Target, a DUF1330 domain-containing protein from Chloroflexota: MPGYFMGMVHGIKDEATFGAYHDVAVPIIEAAGGKMVWFSQDIQAADGDWAPMAMVLFEFESSEQAHKWYNSPEYQAVIGQRLSSTDSNTVFINVE

Starting antibody Fv, numbered sequentially along each chain: VH: QVQLVQSGAEVKKPGSSVKVSCKASGYNFTDYFLSWVRQAPGQGLEYLGIIDLSSGSANYNEKFKGRVTITADKSTSTAYMELSSLRSEDTAVYYCARLDFDPDTGDSGLGVWGQGTMVTVSS VL: DVVMTQSPLSLPVTLGQPASISCRSSQSLLFFGIANYLYWFQQRPGQSPRRLIYKGSNRDSGVPDRFSGSGSGTDFTLKISRVEAEDVGVYYCMQDLFAPYTFGQGTKLEIK

Computed backbone of the complex, before any changes:
Amino acid sequence: MPGYFMGMVHGIKDEATFGAYHDVAVPIIEAAGGKMVWFSQDIQAADGDWAPMAMVLFEFESSEQAHKWYNSPEYQAVIGQRLSSTDSNTVFINVE
Amino acid sequence: QVQLVQSGAEVKKPGSSVKVSCKASGYNFTDYFLSWVRQAPGQGLEYLGIIDLSSGSANYNEKFKGRVTITADKSTSTAYMELSSLRSEDTAVYYCARLDFDPDTGDSGLGVWGQGTMVTVSS
Amino acid sequence: DVVMTQSPLSLPVTLGQPASISCRSSQSLLFFGIANYLYWFQQRPGQSPRRLIYKGSNRDSGVPDRFSGSGSGTDFTLKISRVEAEDVGVYYCMQDLFAPYTFGQGTKLEIK
């Protein structure tokens, strides 16, 4: 069963740091078997006024592989750049 | 000086395999990613896959998944690409290329290329 | 896969005149208004590709200032202000925002 990792960006505090994160993090995710299913910066609230600035979905062969990537030394070495440079949330999604 | 030096030209029969090497020098091998790209005679460029040299993890263009294997030997700073079940359509120059990044300058993309390895598949 | 479409595919140019090469992607390459993940490469006859432009408009080290990249999102242009004999070769655009990395078909620049 595929495993998913979803990112939601609500704001960017430091564009240079977030750009640097992206330059290295995407190849790390790709090499770990992650595939970007979609990315959108055109998010509209259907009700209420909450809408992220952008959303991204990554697919892995399994949820175990998604967690292995997230906890990998390679990704953990760069995650601080995203956490310090953005107001963002991330989730793992299991579909059984 | 940053260099990627590839192994020499190969002539192969259909159905066999080829393994191309790419030796890196002038930088810390495991700090970067290597990609493999090929170019059939008179044609454009085609991405094969990428390896994270720190972890040894690799991923492949779906078109080649099942036939391509990318590996590395950290002790010799050498990456390898192996393509199996060769067909005449696999005749191409195969390049290794380093994926650059530099947070200070914004330098990115495939910035350092090997000299290429001609692989000819003929019956 | 992101499709990269170049035009023209063949570009005969008189020495000293400007040249312009277009690249269009099937998806936006702009990441959060920060950067376009679009690159230009030059491949001279018999040589490996050489990166000219990274992130849409930044010249790589040692690239003459007669080369410039412009555009954003889905439409990008490489310009050579005055073509020189050494500029003969094939020019490729590439994107690396989405896996797999994909290239345009190439534009062959020739001196006529």
């Amino acid at each position: 069963m595929p495993g998913y990792f979803m990112g939601m960006v609500h704001g960017i505090k430091d564009e240079a740091t977030f750009g640097a994160y992206h330059d290295v993090a995407v190849p790390i995710i790709e090499a770990a078997g992650g595939k970007m299913v979609w990315f959108s910066q055109d998010i509209q609230a259907a009700d209420g006024d909450w809408a992220p600035m952008a959303m991204v979905l990554f697919e892995f062969e399994s949820s175990e592989q998604a967690h292995k990537w997230y906890n990998s030394p390679e990704y953990q070495a760069v995650i601080g750049q995203r956490l310090s440079s953005t107001d963002s949330n991330t989730v793992f999604i299991n579909v059984e | 000086q940053v260099q990627l030096v590839q192994s020499g030209a190969e002539v192969k029969k259909p159905g066999s395999s080829v393994k191309v090497s790419c030796k890196a020098s002038g930088y810390n091998f495991t700090d970067y990613f290597l990609s493999w790209v090929r170019q059939a005679p008179g044609q454009g460029l085609e991405y094969l896959g990428i390896i994270d040299l720190s972890s040894g993890s690799a991923n492949y263009n779906e078109k080649f998944k099942g036939r391509v294997t990318i590996t590395a030997d950290k002790s010799t700073s050498t990456a390898y690409m192996e393509l199996s079940s060769l067909r005449s359509e696999d005749t191409a120059v195969y390049y290794c290329a380093r994926l650059d990044f530099d947070p200070d300058t914004g330098d990115s993309g495939l910035g350092v290329w090997g000299q290429g390895t001609m692989v000819t598949v003929s019956s | 896969d992101v499709v990269m479409t170049q035009s023209p595919l063949s570009l005969p140019v008189t020495l000293g005149q400007p040249a312009s090469i277009s690249c269009r992607s099937s998806q936006s390459l702009l990441f959060f208004g920060i950067a376009n993940y679009l690159y230009w490469f030059q491949q001279r006859p018999g040589q490996s590709p050489r990166r000219l432009i990274y992130k849409g408009s930044n010249r790589d080290s040692g690239v003459p200032d007669r080369f410039s990249g412009s555009g954003s999102g889905t439409d990008f242009t490489l310009k050579i202000s005055r073509v020189e004999a050494e500029d003969v070769g094939v020019y490729y655009c590439m994107q690396d925002l989405f896996a797999p990395y994909t290239f345009g078909q190439g534009t062959k620049l020739e001196i006529k």

All structures and outcomes below are computed predictions that have not been checked by experiment.

## Trial 1: heavy 57

Heavy Ser57Thr changed a CDR-H2 serine that only grazed target Ala31. The mutation was predicted to make the antibody bind better, and the variant became the working design.

Thr57 lightly touched target Ala31 and Ala32. Heavy Ile50 moved from target Glu30 to Ala31, heavy Tyr47 lost its hydrogen bond to Glu30, and light Phe31 and Phe32 reached target Met36 and His22, respectively. The gain may have come from this resettling, since the added methyl group made little contact itself.

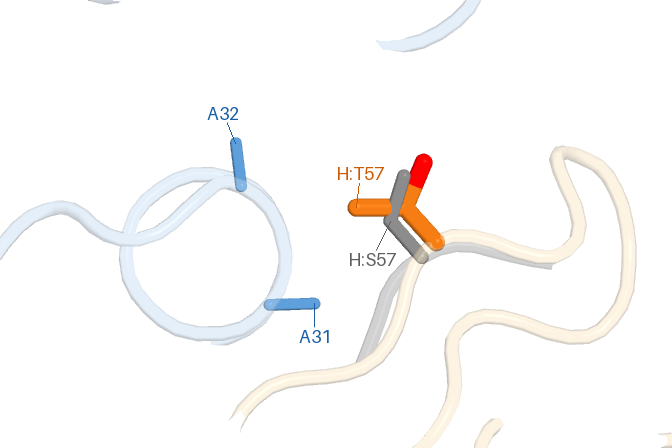
Heavy Ser57Thr beside target Ala31 and Ala32, with the old side chain in gray, the new one in orange and target residues in blue. These views use one predicted model apiece and draw its polar contacts as dashes; the text goes by what most predictions agree on, which may be fewer bonds.

## Trial 2: light 34

Light Ile34Gln replaced a CDR-L1 side chain that rested against target Phe18. The call on predicted binding was worse, so the working design stood.

Gln34 contacted target His22 instead. A polar amide is probably a poorer neighbor for the Phe18 ring than the hydrocarbon of isoleucine.

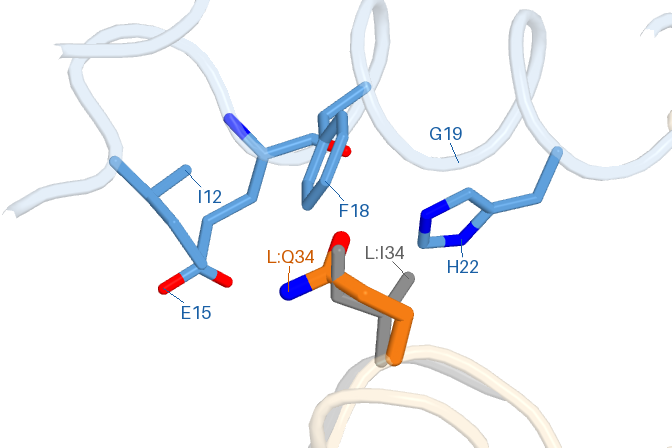
Light Ile34Gln with target Ile12, Glu15, Phe18, Gly19 and His22.

## Trial 3: heavy 52, 99 and 104

The mutations were heavy Asp52Gln/Leu99Gln/Asp104Glu. Asp52 had brushed target Ile28, Ala31 and Glu74, Leu99 had leaned on target Pro27, and Asp104 had no stable contact. The variant's predicted engagement with the target faded sharply, and it was dropped.

Gln52 met target Glu74, but Gln99 let go of Pro27 and Glu104 found no partner. Losing the nonpolar contact with the proline ring is a plausible cause, although no mutation was tested alone.

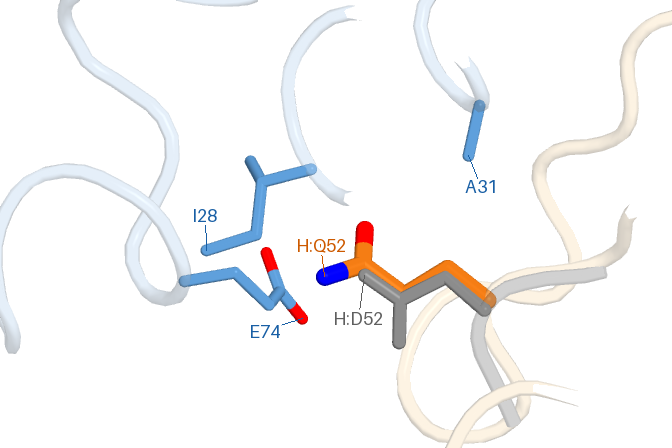
Heavy Asp52Gln with target Ile28, Ala31 and Glu74.

## Trial 4: light 30

Light Leu30Thr altered a CDR-L1 residue in marginal contact with target Phe39 and Gln41. It was predicted to make the antibody bind worse and was not kept.

Thr30 formed a backbone hydrogen bond to target Gln41, while light Gly33 lost its own. Light Phe31 shifted from target Met36 to Phe18, and light Phe32 left target His22. Threonine branches at its beta carbon, next to the backbone, which may have disfavored the loop's preferred shape.

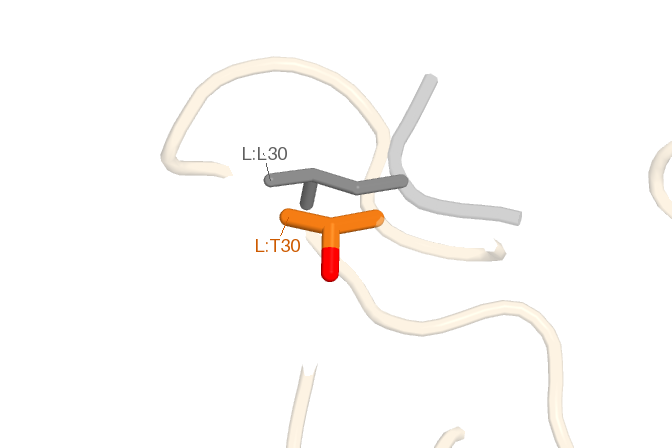
Light Leu30Thr, with no target residue near enough to be drawn.

## Trial 5: light 31, 34 and 101

Before light Phe31Met/Ile34Tyr/Tyr101Asn, Phe31 lay against target His22, Met36 and Phe39, Ile34 touched target Phe18, and Tyr101 skimmed target Pro27 and Glu30. The computed call was worse binding, and none of the mutations was retained.

Met31 contacted target Phe18 and His22, Tyr34 lay along target Glu15, Ala16 and Gly19, and Asn101 had no lasting contact. Poorer coverage of the target's hydrophobic residues may explain the loss, but the blame cannot be divided among the mutations.

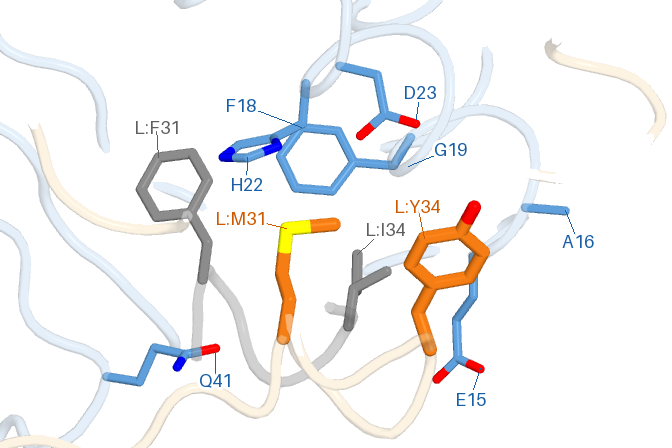
Light Phe31Met/Ile34Tyr with target Glu15, Ala16, Phe18, Gly19, His22, Asp23 and Gln41.

## Trial 6: light 99

Light Ala99Phe enlarged a CDR-L3 residue that touched target Glu30 and hydrogen-bonded to it through the backbone. Engagement with the target was predicted to intensify, and this variant became the working design.

Phe99 gave up that bond but lay against target Glu30 and Lys35. Hydrogen bonds appeared from light Tyr101 to target Glu30, heavy Ser54 to target Glu74, and heavy Thr57 to the backbone of target Ala31. The ring probably covered the hydrocarbon stems of the charged side chains, and may have helped seat both antibody chains.

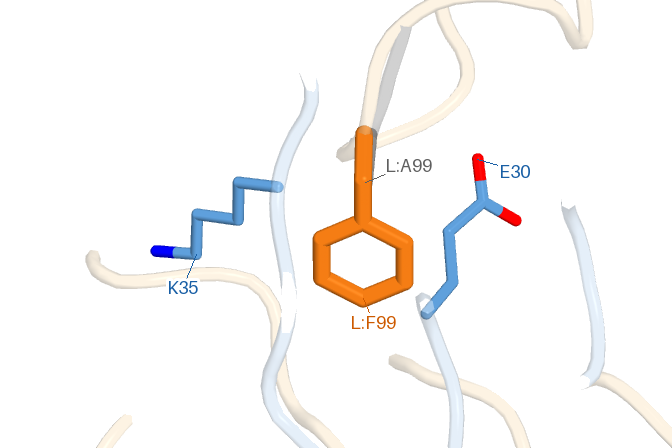
Light Ala99Phe with target Glu30 and Lys35.

## Trial 7: heavy 28

Heavy Asn28Thr changed a CDR-H1 residue that had no stable contact with the target. The antibody was predicted to bind about as before, and Asn28 stayed.

Thr28 made no lasting contact either, which suggests that this position lay outside the interface.

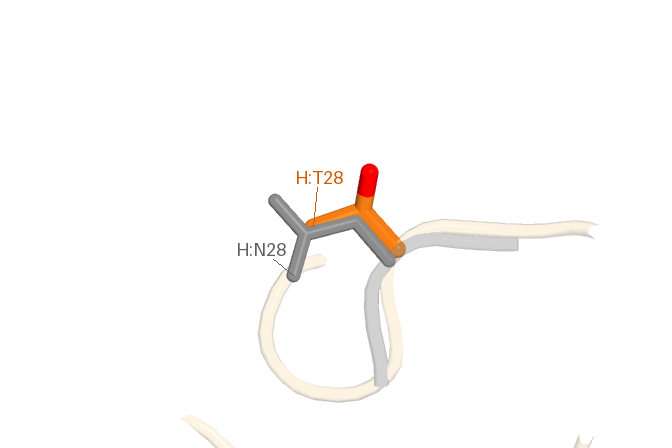
Heavy Asn28Thr, with no target residue close enough to appear.

## Trial 8: light 30

Light Leu30Val replaced the leucine at the edge of target Phe39 and Gln41. The call on modelled binding was far worse, and the variant was discarded.

Like threonine, Val30 made a backbone hydrogen bond to target Gln41. Light Phe31 traded target Met36 and Val56 for Phe18, and light Phe32 lost target His22. Since polar threonine and nonpolar valine both did poorly, their shared short, beta-branched shape is a likelier cause than polarity.

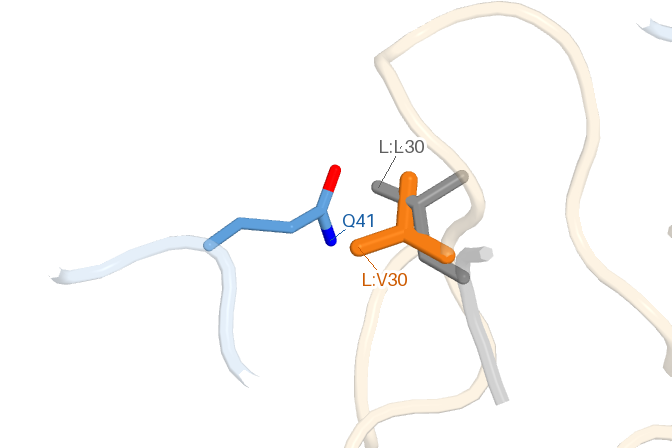
Light Leu30Val with target Gln41.

## Trial 9: light 37, 55 and 101

Light Tyr37Asp/Lys55Phe/Tyr101Glu changed residues facing acidic side chains. Tyr37 had hydrogen-bonded to target Asp23, Lys55 had formed a salt bridge with it, and Tyr101 had hydrogen-bonded to target Glu30. Predicted engagement fell steeply, leaving the working design unchanged.

Asp37 bonded to target His22, Phe55 touched Asp23 with no charge to offer, and Glu101 put a negative charge beside Glu30. The missing salt bridge and the added repulsion probably both hurt, though their effects were not separated.

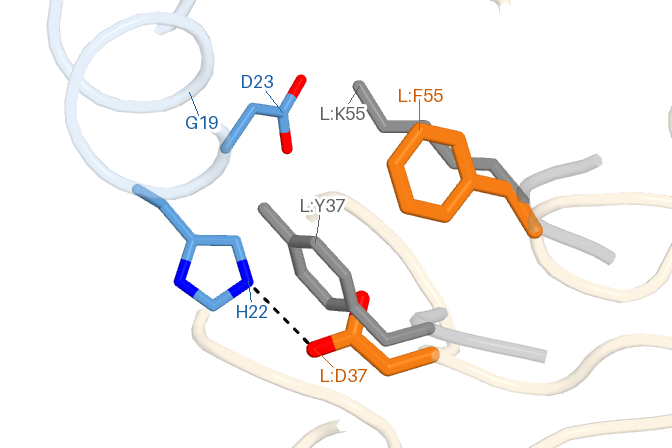
Light Tyr37Asp/Lys55Phe with target Gly19, His22 and Asp23.

## Trial 10: heavy 57, light 30 and 97

Heavy Thr57Asp came with light Leu30Arg/Leu97Phe. Thr57 had hydrogen-bonded to the backbone of target Ala31, Leu30 had grazed target Phe39 and Gln41, and Leu97 had rested on target Met36 and Phe39. Together the mutations were predicted to make the antibody bind better, and all entered the working design.

Asp57 sat against target Ala31, Arg30 remained peripheral, and Phe97 spanned target His22, Met36 and Phe39. The larger ring may have filled this patch better, but this trial alone could not assign credit. Light Phe31 and Phe32 lost the same contacts as with Val30, so those losses were probably not enough to explain that earlier result.

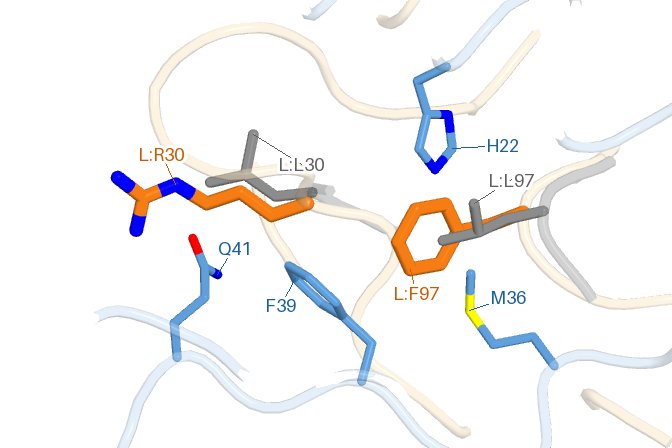
Light Leu30Arg/Leu97Phe with target His22, Met36, Phe39 and Gln41.

## Trial 11: heavy 57, light 32 and 97

Heavy Asp57Ser was combined with light Phe32Leu/Phe97Leu. Asp57 had touched target Ala31, Phe32 had nestled among target Val9, Ile12, Phe18, Phe39, Met53 and Ala54, and Phe97 had covered target His22, Met36 and Phe39. The computed call was worse binding, and the set was dropped.

Leu32 kept the backbone hydrogen bond to target Gln41 but no longer reached Val9, Phe39 or Ala54. Ser57 and Leu97 made only faint contacts. The leucines likely underfilled spaces that the rings had occupied.

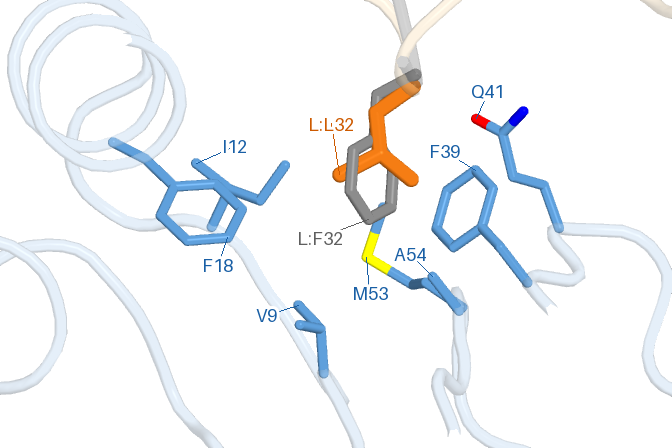
Light Phe32Leu with target Val9, Ile12, Phe18, Phe39, Gln41, Met53 and Ala54.

## Trial 12: light 31

Light Phe31Tyr added a hydroxyl to the ring lying against target Phe18, His22 and Phe39. The variant's engagement was predicted to remain about steady, and Phe31 was retained.

Tyr31 had the same partners. The ring apparently did the work, with the hydroxyl tolerated but adding no clear benefit.

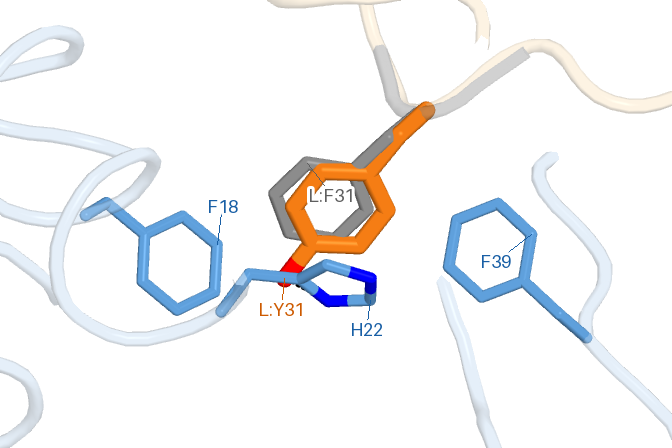
Light Phe31Tyr with target Phe18, His22 and Phe39.

## Trial 13: heavy 58

Heavy Ala58Ser changed a CDR-H2 residue that just reached target Ala31. It was predicted to make little difference to binding and was not carried forward.

Ser58 had the same glancing contact. Exchanging one small side chain for another at the rim probably disturbed little.

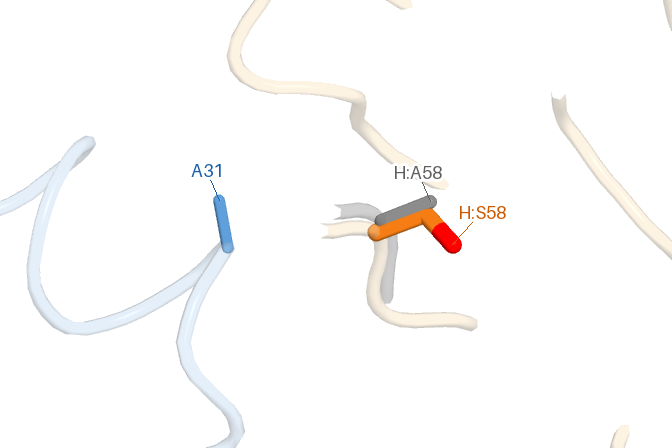
Heavy Ala58Ser with target Ala31.

## Trial 14: heavy 101, light 99 and 101

Heavy Phe101Val accompanied light Phe99Leu/Tyr101Trp. Heavy Phe101 had touched target Val24, while both light residues had pressed against target Glu30, the tyrosine also hydrogen-bonding to it. The call on predicted binding was worse, so the working design stood.

Heavy Val101 contacted target Asp23 and Val24, light Leu99 still touched Glu30, and light Trp101 kept the hydrogen bond without the close packing. Heavy Phe33 lost target Val24. With so much preserved, the contacts do not clearly explain the decline.

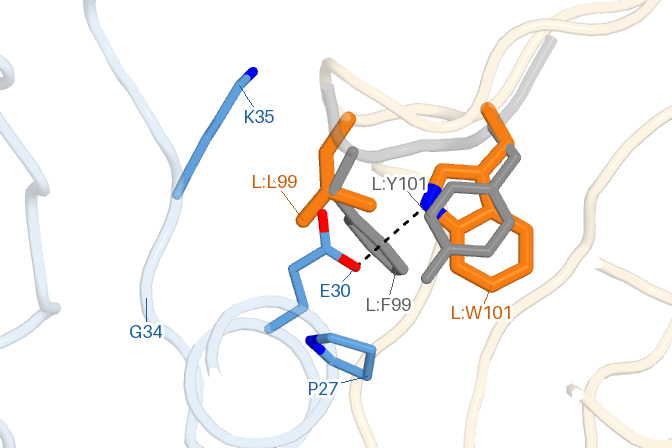
Light Phe99Leu/Tyr101Trp with target Pro27, Glu30, Gly34 and Lys35.

## Trial 15: heavy 55 and 59, light 37

Heavy Ser55Arg/Asn59Glu came with light Tyr37Thr. Ser55 had touched target Glu74, Asn59 had hydrogen-bonded to the backbone of target Glu30 and contacted Ala31, and Tyr37 had hydrogen-bonded to target His22 and Asp23. Predicted engagement weakened greatly, and the variant was set aside.

The antibody could not be placed reliably on the target, so the new contacts are unknown. On chemical grounds, Glu59 would bring an acid toward target Glu30 in place of a hydrogen-bond donor, and Thr37 may be too short to reach the tyrosine's partners.

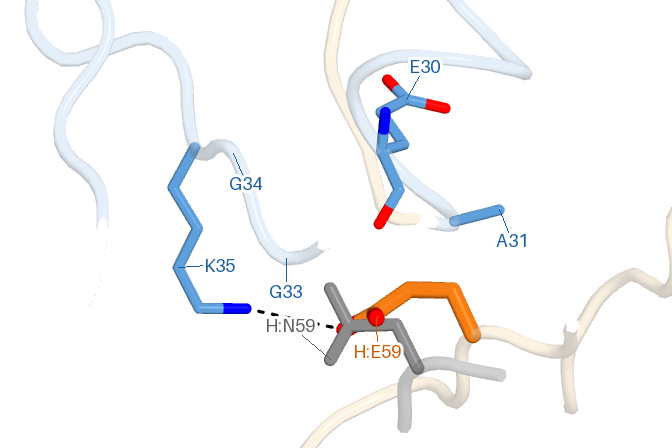
Heavy Asn59Glu with target Glu30, Ala31, Gly33, Gly34 and Lys35.

## Trial 16: heavy 55, light 98 and 101

Heavy Ser55Asn joined light Phe98Tyr/Tyr101Phe. Ser55 had contacted target Glu74, Phe98 had leaned on target Met36, and Tyr101 had hydrogen-bonded to target Glu30. The mutations were predicted to leave binding about the same and were not adopted.

Asn55 gained a hydrogen bond to target Glu74 as heavy Ser54 lost its own. Tyr98 stayed on Met36, and light Phe101 only brushed Glu30. The tyrosine's bond to Glu30 was therefore probably dispensable, unless another change compensated.

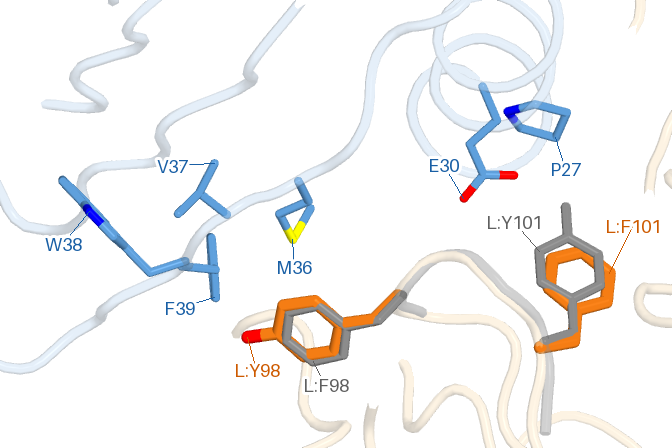
Light Phe98Tyr/Tyr101Phe with target Pro27, Glu30, Met36, Val37, Trp38 and Phe39.

## Trial 17: light 97

Light Phe97Leu restored the starting residue in place of the ring that covered target His22, Met36 and Phe39. The computed call was worse binding, and Phe97 stayed.

Leu97 merely skimmed target His22, Glu30 and Met36. This reversal isolated position 97, supporting the inference that the ring's broader contact contributed to the gain in trial 10.

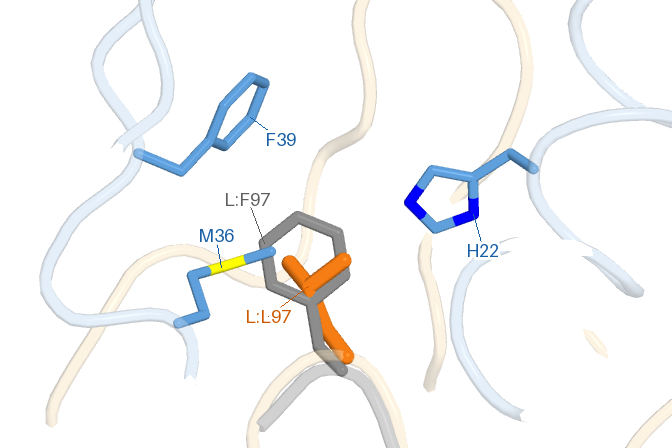
Light Phe97Leu with target His22, Met36 and Phe39.

## Final design

The best design overall carried heavy Ser57Asp and light Leu30Arg/Leu97Phe/Ala99Phe. It was predicted to bind far better than the starting antibody, with a confidently modelled interface.

Final sequence: VH: QVQLVQSGAEVKKPGSSVKVSCKASGYNFTDYFLSWVRQAPGQGLEYLGIIDLSSGDANYNEKFKGRVTITADKSTSTAYMELSSLRSEDTAVYYCARLDFDPDTGDSGLGVWGQGTMVTVSS VL: DVVMTQSPLSLPVTLGQPASISCRSSQSLRFFGIANYLYWFQQRPGQSPRRLIYKGSNRDSGVPDRFSGSGSGTDFTLKISRVEAEDVGVYYCMQDFFFPYTFGQGTKLEIK

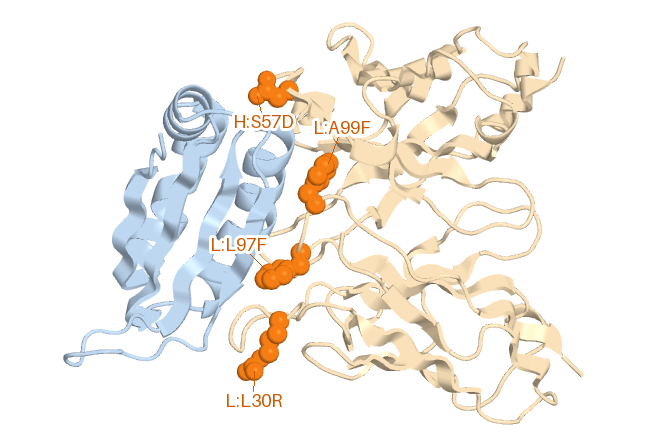
The whole final complex, with the target in pale blue, the binder in pale orange and side chains that differ from the start as orange spheres.

## What the target wants from a binder

The predictions favor large aromatic side chains over the target's hydrophobic surface around Phe18, Met36 and Phe39. Light Phe32 reached toward target Val9, Ile12 and Met53, with light Phe31, Phe97 and Phe98 covering the adjoining surface and light Ile34 supplying a nonpolar neighbor for target Phe18. Single mutations supported phenylalanine at light 97 and, beside target Glu30, at light 99. Tyrosine was tolerated at light 31 and, in combination, at light 98.

Along the target helix, the favored design set nonpolar heavy Phe33, Leu99 and Phe101 against the stretch bearing Val24, Pro27 and Ile28. Polar target residues met complementary partners: light Tyr37 for His22 and Asp23, positively charged light Lys55 for Asp23, light Tyr101 and heavy Asn59 for Glu30, and heavy Ser54 for Glu74.

The predictions disfavor threonine or valine at light 30 and glutamine at light 34. Combined mutations also argue, less directly, against shrinking light Phe32 or Tyr37, making heavy Leu99 polar, removing the salt bridge to target Asp23, or placing acids near target Glu30.